The binder covers a mostly helical surface of a tetratricopeptide repeat protein from Eubacteriales, where methionines and leucines lie among glutamines and charged side chains. The binder itself is a miniprotein of 75 residues. All structures and binding outcomes here are computed predictions, with no measurements behind them.

Target sequence: MELNDKVYDEIKQRSARGNELADSEYYREALNEFKKALELLPQPVYKWEASTWLYASIGDMYFQLNDYSDSLDSFLQAQKCPDGLGNPFICVRIGECFFELGNIEKAKQYLMQAYMLEGEKIFLDADPKYLALILPLV

Starting binder sequence: MTFEDFTPHEQELIRLYLPLFGLTDEAEVERVAVEVMRRFGYDDGIPEELRQRRRGPLNLFAPFNVRETVRDLRA

Predicted starting complex, target first:
Amino acid sequence: MELNDKVYDEIKQRSARGNELADSEYYREALNEFKKALELLPQPVYKWEASTWLYASIGDMYFQLNDYSDSLDSFLQAQKCPDGLGNPFICVRIGECFFELGNIEKAKQYLMQAYMLEGEKIFLDADPKYLALILPLV
Amino acid sequence: MTFEDFTPHEQELIRLYLPLFGLTDEAEVERVAVEVMRRFGYDDGIPEELRQRRRGPLNLFAPFNVRETVRDLRA
Repeated sequence: MELNDKVYDEIKQRSARGNELADSEYYREALNEFKKALELLPQPVYKWEASTWLYASIGDMYFQLNDYSDSLDSFLQAQKCPDGLGNPFICVRIGECFFELGNIEKAKQYLMQAYMLEGEKIFLDADPKYLALILPLV
Repeated sequence: MTFEDFTPHEQELIRLYLPLFGLTDEAEVERVAVEVMRRFGYDDGIPEELRQRRRGPLNLFAPFNVRETVRDLRA
């Protein structure tokens, strides 16, 4: 099943604008662009490869806005999309969201899976508290 | 496949990871690890080019896969 070329091009344009806004720290505006891009996808939305990175981008924007519940929901949706389940980037973000929400049990599960896949590298640009949670386990 | 087919480093990581899902018996850890590989590894129909060889088999141990495997083995 392929996307219409015009739909695909608009998704790409909105995603590029979202990335530019996020790079300038306009997270709410970036979030809106990614959501508009996601709304262009035909049903069922979770079947599209674009859904994976759009949900991950939305999750990142919510994370930057400290909206950890909505961030978590977005990353969990990304996991249901193509190639999302074993993705180390999505996995570490889910663990970070569970940490911020106080679910330490699930935080350890997801952070440890990310560690198993990428080691300490996946944690280098994040708050050191997340790696510190799992270091006693390894 | 058997648990000994994992590398020593992979075995070490699995033994640290799977207990986070409530597995305290080493034999159960090994059975779950092998079952994850059986369910999600070589018979999933993924083309060779799309397999995540650079990450090794531990990519298959996503928390959702582990929880499903534990649930089904204990059922």

In the starting design, which is the first running best, the binder's first helix lays Leu13, Leu16, Tyr17, Leu20 and Phe21 across the patch around target Gln109, Met112 and Met116. Binder Arg55, Leu58, Ala62, Pro63 and Arg67 supply the rest of the interface.

Does tyrosine in place of Leu16, with valine in place of Tyr17, weaken or strengthen binding to the target? It weakens predicted binding. Leu16 normally rests against target Met112 and Val138, and Tyr17 against target Met112, Gln113 and Met116. The variant has no reliable pose, so its contacts are unknown. Crowding at 16 or lost coverage at 17 could each be responsible.

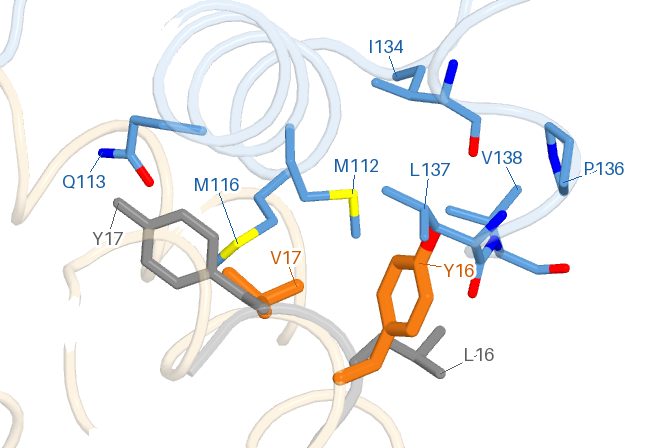
Tyrosine in place of Leu16 and valine in place of Tyr17 are overlaid on the earlier pose, with old side chains gray, new ones orange, and target residues including Met112, Met116 and Val138 blue. Here and below, any dashes link polar atoms that lie close in one sampled model; some don't hold up in repeat predictions, and the text doesn't count them.

Does the variant with aspartate in place of Phe64 hold on to the target more tightly? Seemingly not; its predicted grip loosens. Phe64, in the binder's fifth helix, has no lasting contact with the target, and the variant cannot be placed with confidence. The contacts do not explain this result.

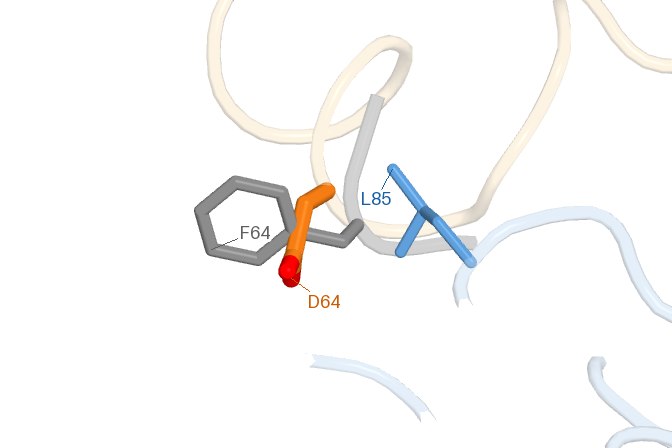
Aspartate in place of Phe64 is overlaid on the earlier pose, with target Leu85.

Does isoleucine in place of Tyr17, with leucine in place of Asn59, reduce binding? Yes, it is predicted to. The tyrosine ring spans both target methionines, while Asn59, in the fourth helix, only grazes target Gly86, Gln113 and Leu117. No dependable complex emerges. Losing the ring is a plausible cause, but the pair does not separate the two mutations.

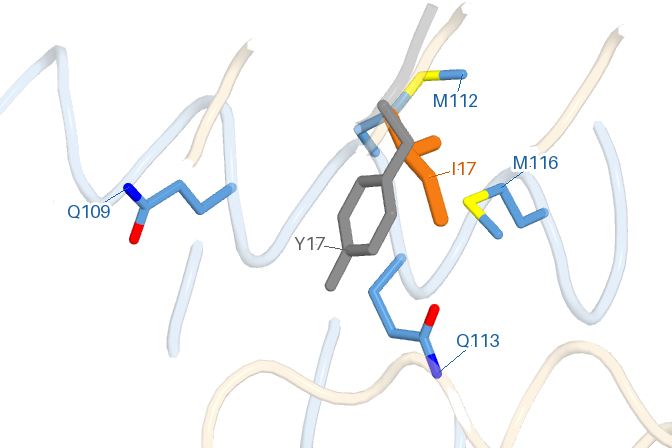
Isoleucine in place of Tyr17 is set on the earlier pose beside target Met112, Gln113 and Met116.

Compared with the running best, does isoleucine in place of Phe21 improve binding? No, computed binding declines. Phe21 lies against target Gln109, and with isoleucine the binder's position becomes uncertain. A flat ring may cover the glutamine better than a branched aliphatic group can.

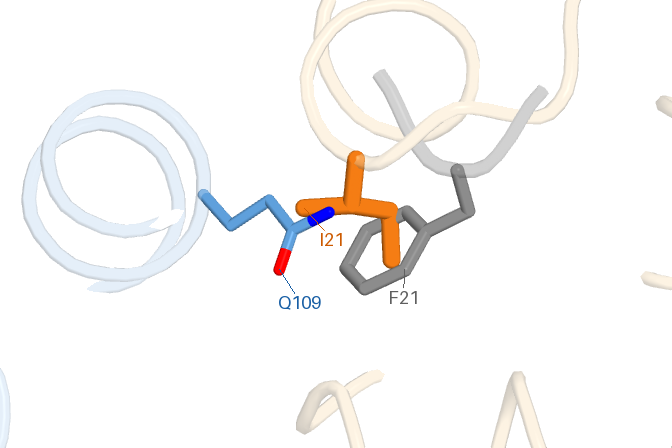
Isoleucine in place of Phe21 is overlaid on the earlier pose near target Gln109.

Is the variant with leucine in place of Tyr17 and glutamate in place of Arg67 worse at binding than the running best? Yes, it is predicted to be worse. It gives up both the ring over the methionines and the fifth-helix arginine that hydrogen-bonds to target Gln109. With no trustworthy pose and two changes at once, this variant cannot assign the loss to either.

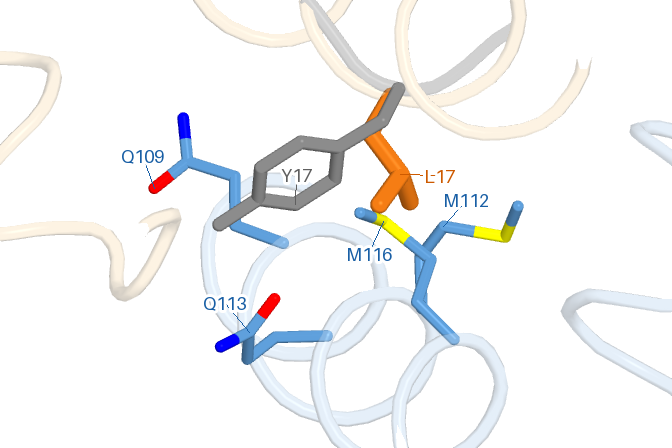
Leucine in place of Tyr17 appears on the earlier pose with target Gln109, Met112, Gln113 and Met116.

Does alanine in place of Phe21 weaken or strengthen binding? It weakens modelled binding and leaves the docking unresolved. A methyl group probably cannot replace the ring's contact with target Gln109. Since the larger isoleucine also falls short, nonpolar character alone seems insufficient here.

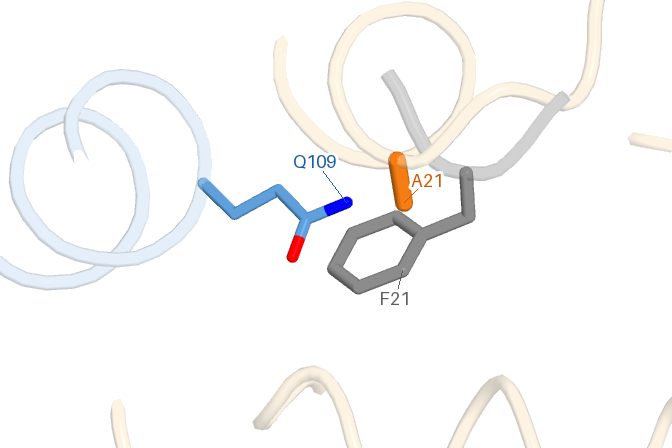
Alanine in place of Phe21 is set on the earlier pose beside target Gln109.

Does the variant with only leucine in place of Tyr17 hold on more tightly? Seemingly not; its computed grip loosens, and it finds no clear seat on the target. This isolates position 17. Leucine is generally a good partner for methionine, so the loss suggests that tyrosine's reach, flat face or hydroxyl matters across target Met112, Gln113 and Met116.

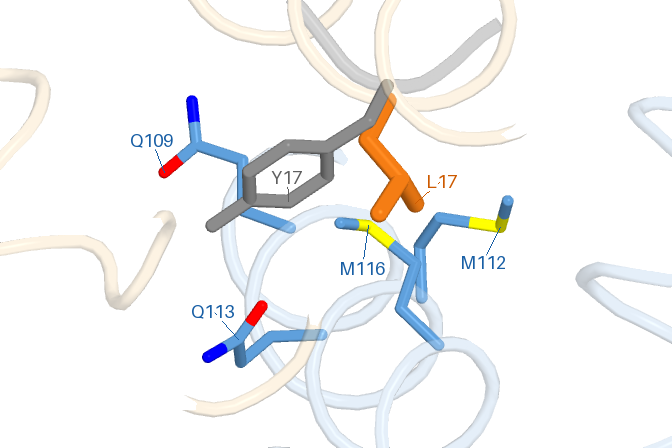
Leucine in place of Tyr17 is overlaid on the earlier pose among target Met112, Gln113 and Met116.

Does valine in place of Leu16, with glycine in place of Phe21, reduce binding? Yes, predicted binding falls. One mutation shortens the side chain touching target Met112 and Val138, and the other removes the ring on target Gln109. Glycine may also loosen the helix, but no reliable structure distinguishes these effects.

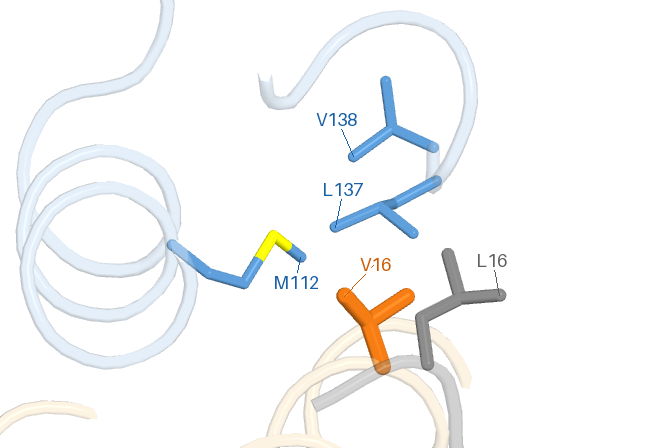
Valine in place of Leu16 appears on the earlier pose with target Met112, Leu137 and Val138.

Against the running best, does glutamate in place of Tyr17, with tryptophan in place of Asn65, improve binding? No, modelled binding declines, and the new contacts cannot be read. Asn65, in the fifth helix, only brushes target Leu85. Trading the ring at 17 for a charge beside the methionines is the likelier cost, although the bulky tryptophan may contribute.

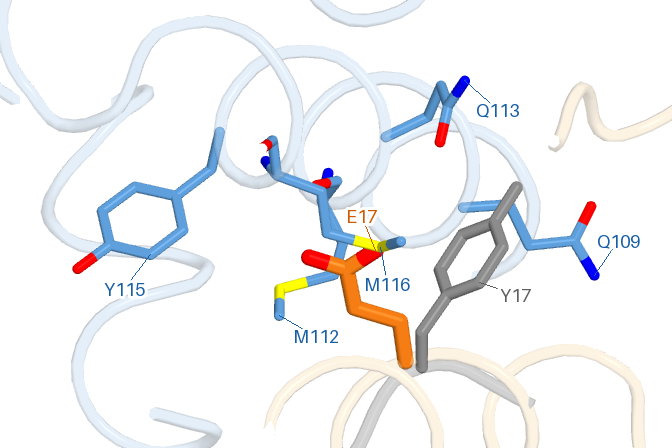
Glutamate in place of Tyr17 is set on the earlier pose near target Met112, Gln113, Tyr115 and Met116.

Is the variant with arginine in place of Leu58 a worse binder than the running best? Yes, by prediction it is. Leu58 reaches from the fourth helix to target Met116, which binder Leu13 and Tyr17 also touch. The variant has no settled pose, perhaps because this nonpolar cluster accommodates a charge poorly.

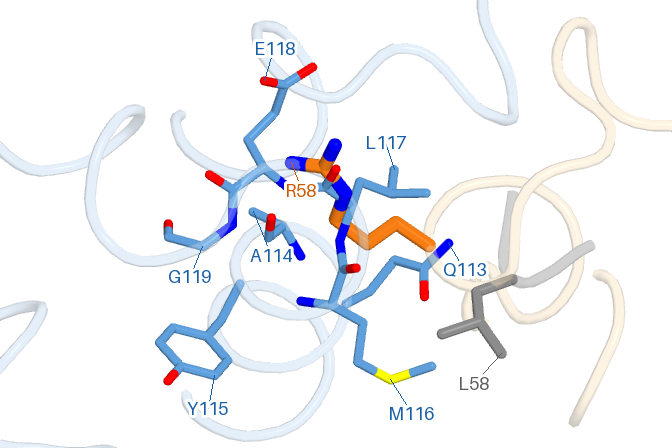
Arginine in place of Leu58 is overlaid on the earlier pose with target Met116, Leu117 and Glu118.

Does threonine in place of Phe64 weaken or strengthen binding? It is expected to weaken it. As with aspartate, no steady target contact is given up, yet the pose becomes uncertain. An indirect effect on the shape of this particular binder is possible, but the contacts offer no explanation.

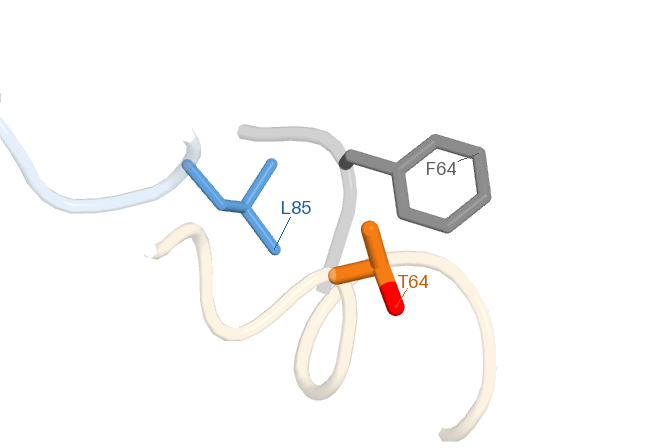
Threonine in place of Phe64 appears on the earlier pose with target Leu85.

Does the variant with histidine in place of Leu58 hold the target more tightly? Seemingly not; its modelled hold slackens, with no convincing bound arrangement. Histidine and arginine are both more polar than leucine and differently shaped, which suggests that target Met116 prefers a compact, oily neighbor here.

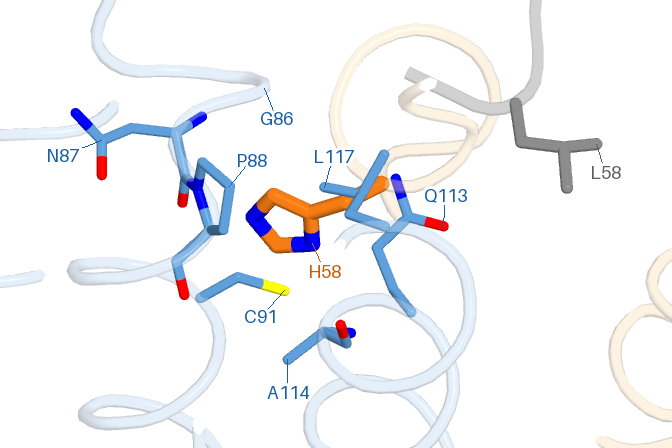
Histidine in place of Leu58 is set on the earlier pose near target Pro88, Gln113 and Leu117.

Does glutamate in place of Arg67, on its own, reduce binding? No, it increases predicted binding, and this variant becomes the running best. The hydrogen bond to target Gln109 gives way to a salt bridge with target Lys106, and binder Arg54 gains a salt bridge to target Glu118. A negative side chain probably suits the neighborhood of Lys106 better than a positive one. The earlier loss with this same mutation therefore points to the accompanying leucine at 17.

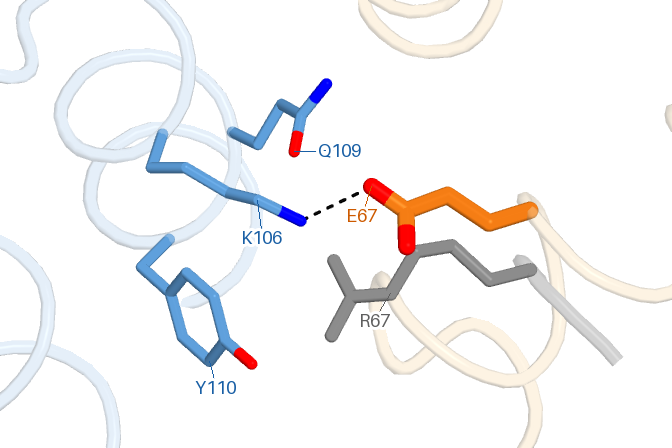
Glutamate in place of Arg67 is shown with target Lys106, Gln109 and Tyr110.

Compared with the running best, now carrying Glu67, does arginine in place of Tyr17 improve binding? No, computed binding declines sharply, and the binder cannot be reliably positioned. Arginine has length, but its flexible, charged side chain seems a poor substitute for an aromatic ring across target Met112, Gln113 and Met116.

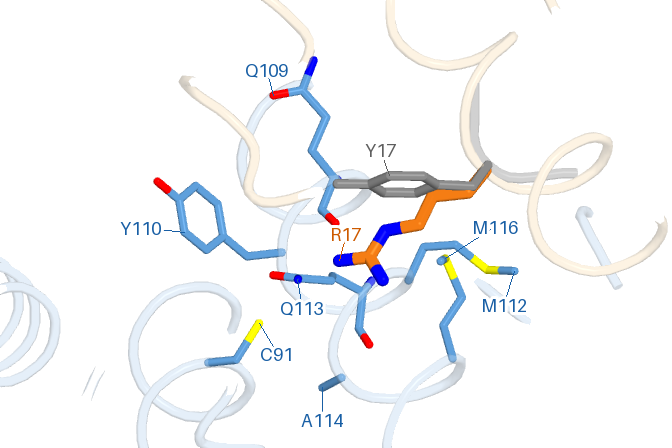
Arginine in place of Tyr17 is overlaid on the earlier pose among target Gln109, Met112, Gln113 and Met116.

Is the variant with isoleucine in place of Leu13 and valine in place of Tyr17 worse at binding than the running best? Yes, it is predicted to be far worse, with no credible pose. In the running best, Leu13 meets target Tyr115 and Met116, so both mutations alter the cover over Met116. Both also add beta-branched residues, which helices tend to disfavor. Losing the tyrosine may be enough, and the isoleucine's share is unknown.

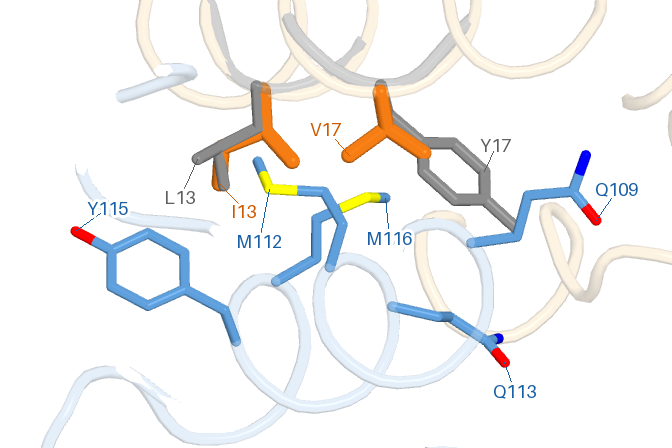
Isoleucine in place of Leu13 and valine in place of Tyr17 appear on the earlier pose with target Met112, Tyr115 and Met116.

Does leucine in place of Asn59, with aspartate in place of Phe64, weaken or strengthen binding? It greatly strengthens predicted binding, and both mutations join Glu67 in the running best. Leu59 keeps the asparagine's glancing contacts with target Gly86, Gln113 and Leu117 and adds a faint one with Leu85. Position 64 only skims target Tyr110 before and after, while binder Arg55 gains packing against target Pro88.

Leucine may suit this largely nonpolar patch, but such small contact changes do not explain so large a gain. Each mutation also appears in an earlier losing variant, the aspartate alone and the leucine with isoleucine at 17. Context seems to matter, and neither can take the credit alone.

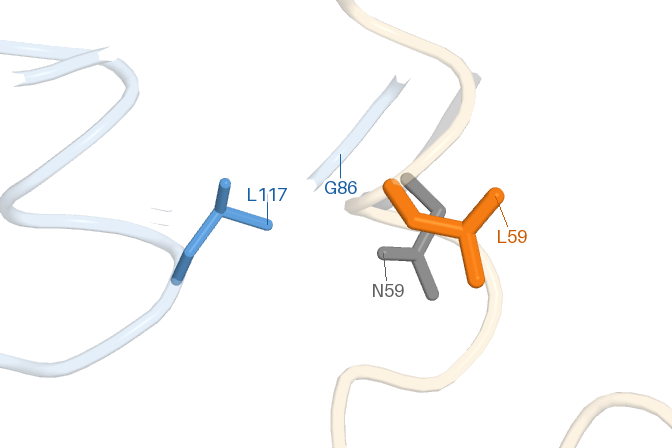
Leucine in place of Asn59 is shown with target Gly86 and Leu117.

Does the variant with asparagine in place of Phe21 hold on more tightly? Seemingly not; its predicted grip loosens greatly. Asparagine could in principle hydrogen-bond to target Gln109, but no dependable pose supports that. Together with isoleucine and alanine, it suggests that this position needs the broad surface of a ring.

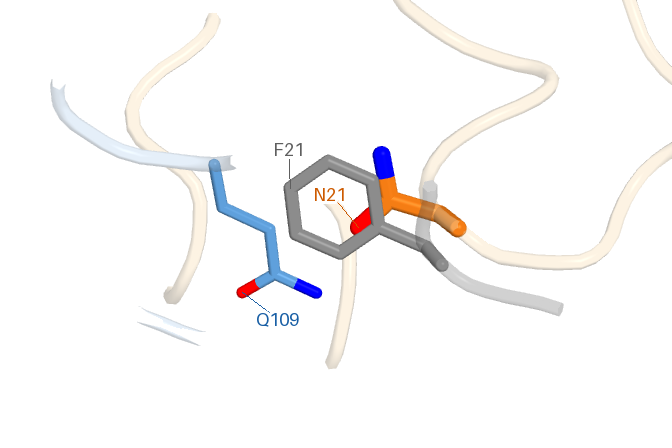
Asparagine in place of Phe21 is overlaid on the earlier pose beside target Gln109.

Does glycine in place of Arg55 reduce binding? No, it increases computed binding, and the mutation is kept. Arg55, in a binder loop, lies against target Pro88 and Leu117 and pairs with Glu118, whereas glycine merely brushes Leu117. Binder Ala62 also loses its packing against target Leu85. However, binder Arg54 now settles against Pro88 while bridging to Glu118. Glycine may let the loop adjust so that this neighbor does the job without a like charge beside it.

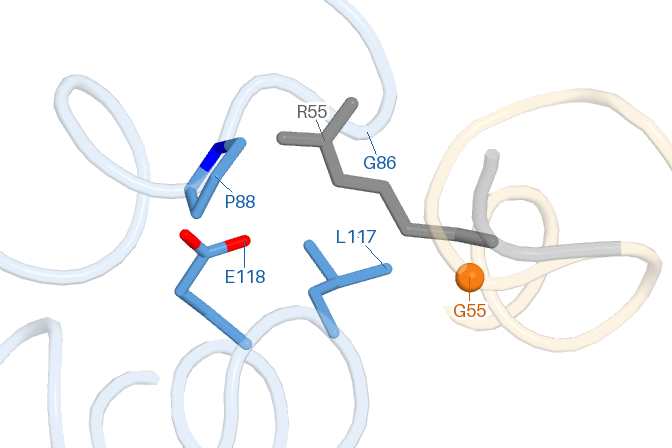
Glycine in place of Arg55 is shown with target Gly86, Pro88, Leu117 and Glu118.

The best design overall carries Gly55, Leu59, Asp64 and Glu67. It is predicted to bind far better than the start, and its interface is modelled with confidence.

Final binder sequence: MTFEDFTPHEQELIRLYLPLFGLTDEAEVERVAVEVMRRFGYDDGIPEELRQRRGGPLLLFAPDNVEETVRDLRA

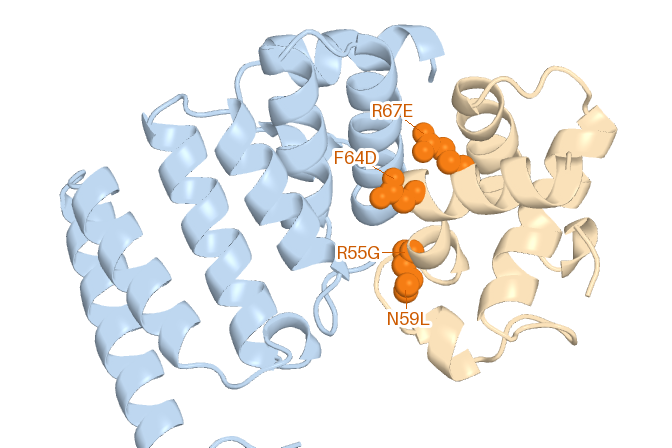
The whole final complex has the target in pale blue, the binder in pale orange, and the side chains that differ from the start as orange spheres.

Against this target, the predictions favor a nonpolar and aromatic center. Binder Tyr17 spans target Gln109, Met112, Gln113 and Met116, and binder Phe21 covers Gln109. Leucines surround them, with 13 and 58 on target Met116, 16 on Val138, and 20 on Lys108, Gln109, Met112 and Leu137. Binder Leu59 and Phe40 cover target Leu85, and binder Pro63 rests on target Gln109 and Tyr110. Backbone hydrogen bonds link binder Leu20 to target Gln109, and binder Leu58 and Leu59 to target Gln113.

Around that center, the predictions favor complementary charges: an acid at 67 for target Lys106 and an arginine at 54 for target Glu118, with glycine next to it at 55. Aspartate at 64 is supported only in the company of Leu59 and Glu67. The changes to avoid, by these predictions, are replacing the rings at 17 and 21 with aliphatic or polar side chains and putting a polar or charged residue at 58.